The target is an ankyrin repeat protein from Leptospira interrogans, possibly one domain of a longer chain. Ankyrin repeats are short helical units that stack side by side. The binder is a 63-residue minibinder.

Target sequence: MQDLLLKAISAEDELQIQELIAKGADPNQMIYVRSLKVPLWFSALPISFSGGVKFKSNALRALLSSGADLNALSNSGESAMETLLYYCKGDTRFEESAKALLDAGIDLNAHKEESSSILRSAVYAKTASVRKVSFLLQAGADVNLADKITGKLL

Starting binder: MNEKKPVSFLRDMQKDDIDPKIMKVIINHVKSQGYYKIASKMSKLYKKYLKRKGLPISDDDDN

Predicted starting complex, target first:
């Protein structure tokens, strides 16, 4: 069942995605995607250091409409947006997929606390870029808050 | 309410090897939100960091 859903996502076969989920496939099942342990639906995202993985926007739409949990976290406790920041090399692919998540209603600032933690993630990622940081700022990422993990502002 | 200052974020970035172009984008954003005194302090710290690293310092006021 999982292998069939992954194949349908790769092919962007929206009807097959919907049918498999209706038959009991779980889009939120934790699986390995390119050495990351993430919800299965993250496989629609362009997550790869090599930059060869494309954003599967039609598959994402079918997944989200069929029960994919937009707020699901990876095994490491990272949101879909944080996973993109850490593992999406290309700026254009990041912008396309991040916009799709925002349009679906993901909240940049709702993670654990109101903070610059999404912005901190964007700045410290190996894939960091001016375009990714600029995109997040324009989308409303909060620059004002100290990261409480370090305790530096409190 | 977000009364906390971006200054602590900037201080953390000074300890790490953060891309100066990214730092410039953040300072300009802080400026655009009306936090001019904070942005000025961030710009001074950023220029001090560049000098310490032997990197170029712009004469055109943070750009």

The site lies toward the C-terminal end of the target. Its helices offer a greasy surface, with L119, V123, V130, V133, L137, V143 and A146, edged by polar or charged residues such as R120, Y124, S134 and N144. Loop residues A128, S129, D142 and D147 complete it. The starting binder meets this surface with two helices and the turn between them. On helix 1, F9 packs against L119 and R120, D12 forms a salt bridge with R120, M13 covers V123, and D16 hydrogen-bonds to Y124. I18, in the turn, sits on V123 and Y124. On helix 2, I22 fills the space around A128, S129, V130 and V133, and H29 reaches L137. All structures and outcomes here are computed by a structure prediction model; none has been tested in the laboratory.

The first mutant carries I to F at position 18 and I to D at position 26. In the starting design, the reference for now, I18 packs on target V123 and Y124, while I26 lightly touches V123, V133 and V143. The mutant is predicted to bind worse. Its placement is too uncertain to read new contacts, but a charged aspartate probably suits those valines poorly.

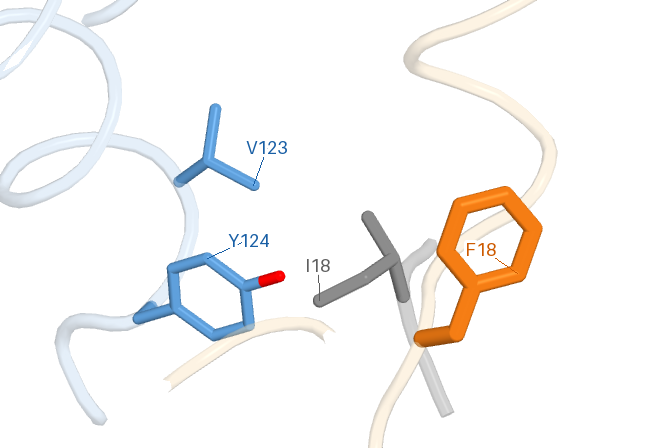
Close-up of I18F laid onto the earlier design's pose, with the old side chain gray, the new one orange and target residues V123 and Y124 blue. Only one of the repeated predictions is pictured each time, with dashes for its possible hydrogen bonds; a bond that most other predictions lack is treated as absent in the text.

Next come N to Q at position 2 and I to V at position 22. N2 is in the N-terminal loop without a lasting target contact; I22 is the helix 2 residue packed on A128, S129, V130 and V133. The predicted effect is negative, and again no reliable contacts can be read. Valine is smaller than isoleucine, so it may fill the greasy patch less well.

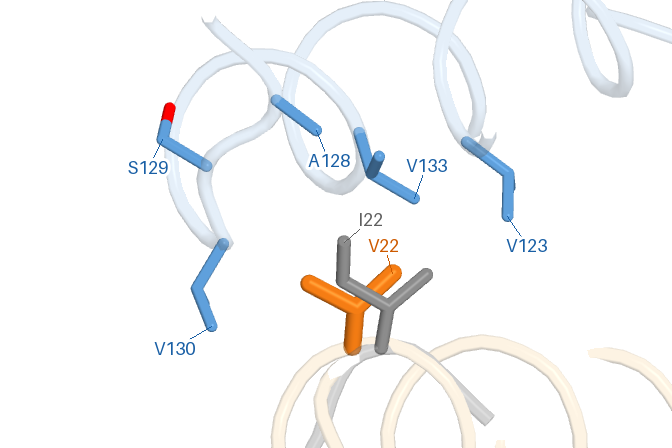
Close-up of I22V, with target residues V123, A128, S129, V130 and V133.

The same I to V mutation at position 22 now appears with D to E at position 12, where the aspartate pairs with target R120. Predicted affinity is lower than the reference's. The interface is not modelled with confidence, but since glutamate keeps the negative charge, the smaller side chain at 22 is a plausible contributor.

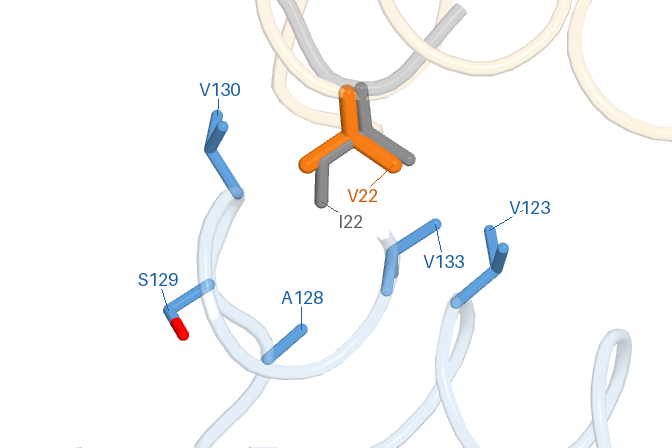
Close-up of I22V, with target residues V123, A128, S129, V130 and V133.

Another mutant combines N to Y at position 2 with V to I at position 30. N2 has no steady partner, and V30, on helix 2, only grazes target V143. This time there is a predicted gain, and the mutant becomes the reference. The pose shifts: Y2 makes slight contact with K148, and I30 now packs on V143. The larger greasy side chain at 30 may help, though the two mutations are not separated.

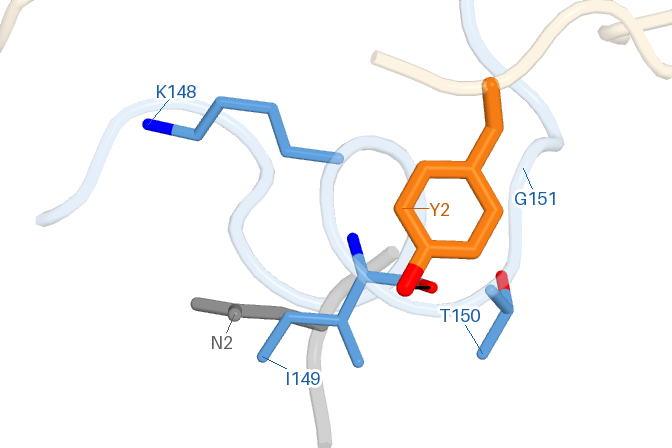
Close-up of N2Y, with the old binder laid onto the new pose and target residues K148, I149, T150 and G151.

From this reference, V to K at position 7 is paired with K to I at position 21. V7 lightly touches target E114 and D147 from helix 1; K21 brushes V130 from helix 2. The modelled interaction gets weaker, with no trustworthy new pose. The contacts don't explain why, since a lysine near two acidic residues might have been expected to do well.

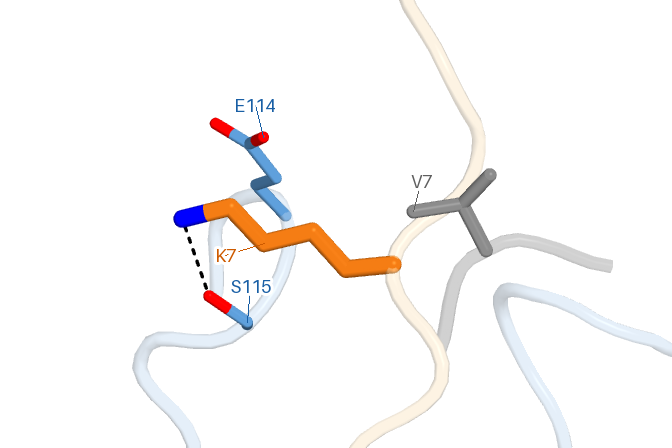
Close-up of V7K, with target residues E114 and S115.

F to G at position 9 comes with R to M at position 11. In the reference, F9 packs on target E114, L119, R120 and V123, and its backbone hydrogen-bonds to E114; R11 has no lasting contact. The outcome is a predicted loss. The binder settles into a different pose, where neither G9 nor M11 holds a steady contact. Glycine has no side chain to replace the phenylalanine ring, which probably matters here.

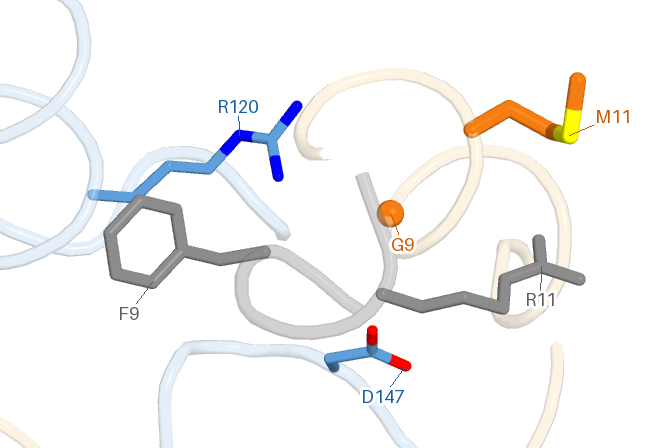
Close-up of F9G and R11M, with the old binder laid onto the new pose and target residues R120 and D147.

The following mutant has P to M at position 6 and I to Y at position 18. P6 has no steady target contact in this reference, whereas I18 still packs on V123 and Y124. It is predicted to bind worse than the reference, and the model leaves its contacts unresolved. Tyrosine's bulk or its polar hydroxyl may fit less well than isoleucine in the turn.

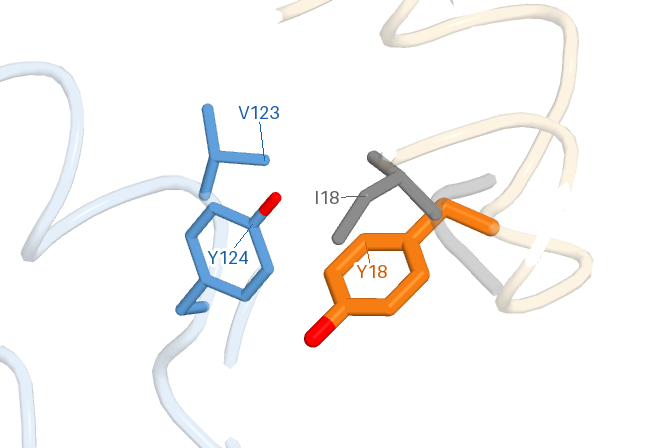
Close-up of I18Y, with target residues V123 and Y124.

F to Y at position 9 is then tried with D to L at position 12. F9 has the contacts already described. D12 forms its salt bridge with R120 and a backbone hydrogen bond to Y124, despite sitting near the like-charged E114. Predicted affinity drops, and the new interface stays unclear. Leucine cannot pair with R120 through charge, a likely cost, but tyrosine at 9 could also contribute.

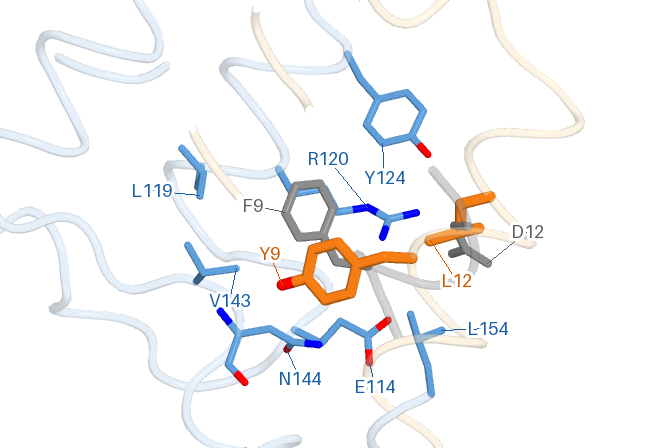
Close-up of F9Y and D12L laid onto the earlier design's pose, with target residues E114, L119, R120, Y124, V143, N144 and L154.

Positions 2 and 22 change together in the next mutant, Y to L and I to S. Y2 just reaches K148, while I22 packs on V123, A128, S129, V130 and V133. The predicted loss is large. No dependable contacts emerge, but serine is small and polar, a poor substitute for isoleucine against a mostly greasy patch.

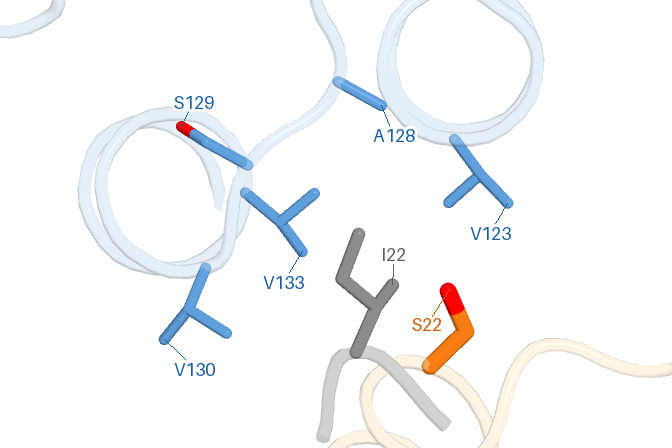
Close-up of I22S laid onto the earlier design's pose, with target residues V123, A128, S129, V130 and V133.

L to V at position 10 joins D to Y at position 12. L10 makes marginal contact with target V143, and D12 holds R120 as before. The predicted effect is negative, with the new pose poorly defined. As with leucine at 12, tyrosine removes the negative charge opposite R120, which may well hurt.

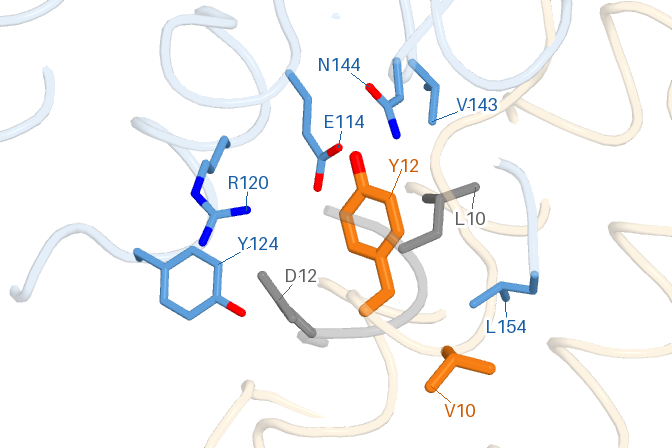
Close-up of D12Y and L10V laid onto the earlier design's pose, with target residues E114, R120, Y124, V143, N144 and L154.

V to I at position 7 is now combined with S to K at position 58. V7 has only its faint touches on E114 and D147; S58, in a loop, has no steady target contact. The mutant is predicted to bind far better and becomes the reference. Neither new side chain holds a lasting contact. Instead the pose shifts: Y2 packs on N144, K5 on D147 and P6 on V143, while the M13 backbone hydrogen bond to Y124, I22's packing on A128 and I30's on V143 disappear. These rearranged contacts may account for the gain, but how the mutations cause them is unclear.

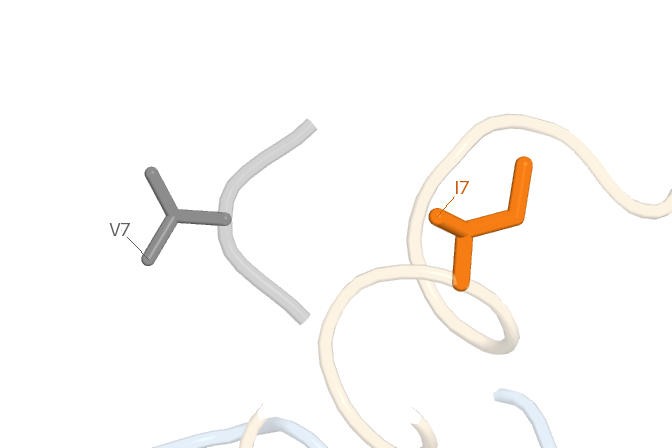
Close-up of V7I, with the old binder laid onto the new pose and no target residue close enough to be drawn.

Against this reference, Y to N at position 2 is tested with K to E at position 21. Y2 now packs on V143 and N144, and K21 still only grazes V130. The predicted loss is large. N2 has no steady contact, E21 merely brushes V130, and the pose shifts, with K5 leaving D147 and I26 leaving V133, though I22 regains A128 and I30 regains V143. Losing the tyrosine ring probably contributes, but the charge reversal at 21 may too.

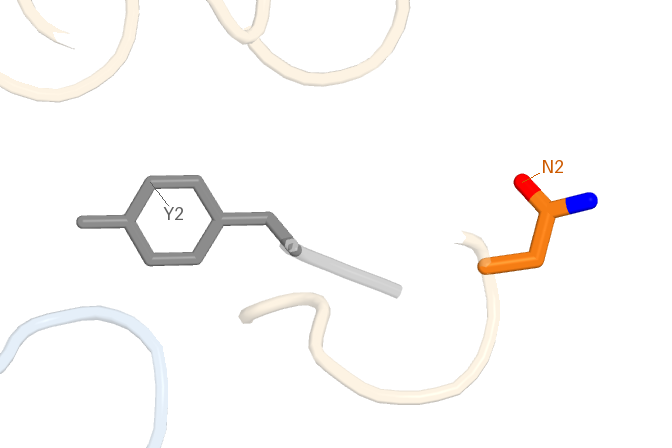
Close-up of Y2N, with the old binder laid onto the new pose and no target residue close enough to be drawn.

M to R at position 1 accompanies D to N at position 16. M1 lightly touches N144; D16 packs on Y124 and hydrogen-bonds to it. Predicted affinity is essentially unchanged, so the reference stays. R1 has no lasting contact, and N16 keeps the packing but not the hydrogen bond. D12 now hydrogen-bonds to Y124 through its side chain instead of its backbone, and M13 does so through its backbone, which may compensate.

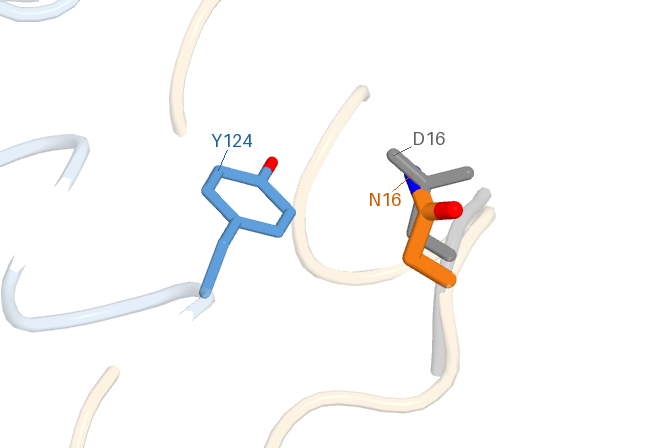
Close-up of D16N, with target residue Y124.

D to E at position 12 returns, alongside K to E at position 21. D12 contributes its salt bridge to R120 and backbone hydrogen bond to Y124; K21 grazes V130. The mutant is predicted to bind far worse. Yet E12 keeps both interactions and also packs on R120, and E21 still touches V130. The pose shifts, with P6 losing V143 and F9 losing A146, while K5 gains L153 and I22 gains A128. The local contacts at 12 and 21 don't explain so large a drop.

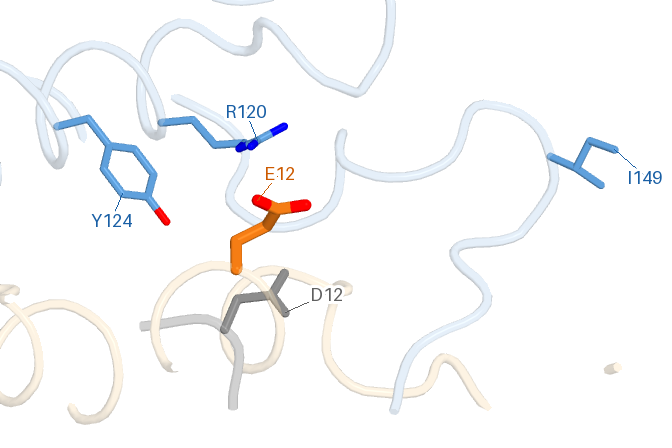
Close-up of D12E, with target residues R120, Y124 and I149.

M to V at position 1 is joined by I to Y at position 18. M1 barely reaches N144, and I18 packs on V123 and Y124. The modelled interaction becomes much weaker. V1 has no steady contact, and Y18 keeps Y124 but loses V123. Y2, K5 and P6 also give up their packing on N144, D147 and V143, although I7 gains V143 and I22 gains A128. Tyrosine may be a poorer match for V123 than isoleucine.

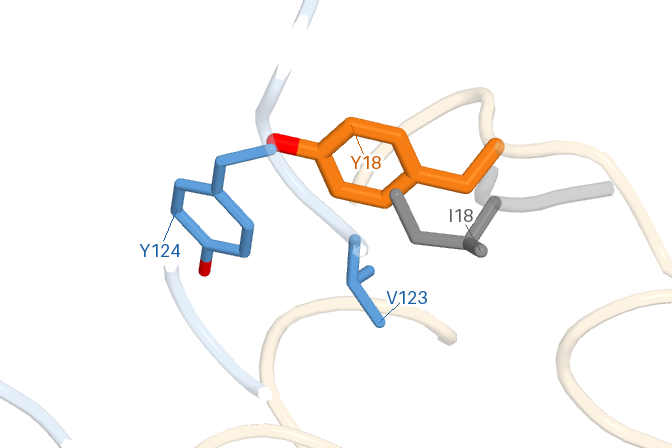
Close-up of I18Y, with target residues V123 and Y124.

V to L at position 25 and I to Y at position 26 alter neighbouring helix 2 residues. V25 packs on S134, and I26 on V133 and V143. A large predicted loss follows. L25 gains packing on V130, V133 and L137 while keeping S134, but Y26 turns up against L119 instead of its two valines. The pose shifts, P6 loses V143 and I22 loses S129. The bulkier pair may disturb the fit, and more contacts at 25 do not rescue it.

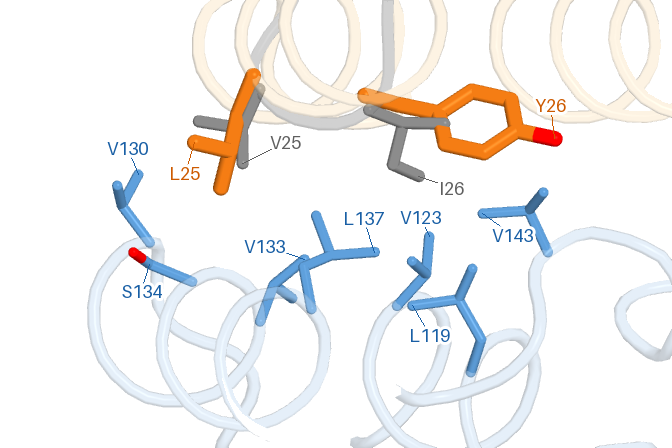
Close-up of V25L and I26Y, with target residues L119, V123, V130, V133, S134, L137 and V143.

The best design overall is therefore the one carrying N2Y, V30I, V7I and S58K, predicted to bind far better than the starting binder.

Final binder: MYEKKPISFLRDMQKDDIDPKIMKVIINHIKSQGYYKIASKMSKLYKKYLKRKGLPIKDDDDN

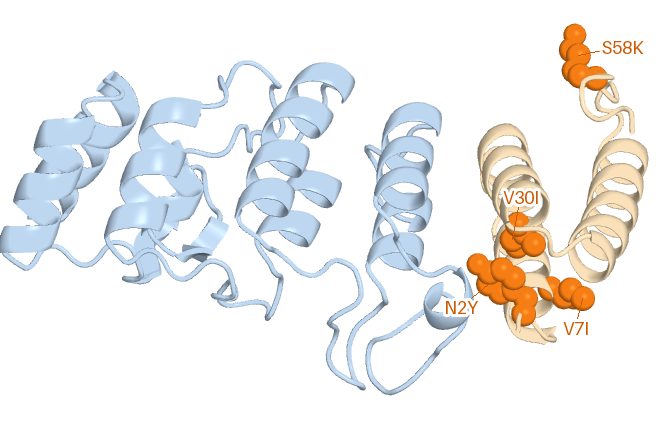
The whole final complex, with the target pale blue, the binder pale orange and the side chains that differ from the start shown as orange spheres.

What does this target want from a binder? The predictions favor a greasy core with charged and polar contacts around it. I22 is central, packing on V123, S129, V130 and V133; valine and serine there both come with losses, so a full-sized greasy side chain looks best. I18 appears to suit V123 and Y124 better than phenylalanine or tyrosine. At 26, isoleucine against V133 and V143 is favored over aspartate or tyrosine. F9 covers L119, R120, V123 and A146, and neither glycine nor tyrosine accompanies a gain. All these replacements were tested with a partner mutation, so each preference is likely rather than proven.

Around the core, an acidic residue at 12 matches R120, and aspartate is the safer choice, because glutamate can keep the salt bridge yet appears only in weaker mutants. D16 is more forgiving, as asparagine leaves the prediction about level. Tyrosine at 2 is favored for packing on V143 and N144, with K5 near D147 and P6 on V143 beside it. Position 21 hardly touches the target, but isoleucine and glutamate both appear only in losing mutants, so lysine is the cautious choice. The predictions advise against polar or undersized residues in the greasy core, extra bulk in the turn, and removing the negative charge opposite R120. The benefit seen with V7I and S58K remains shared and unexplained by direct contact.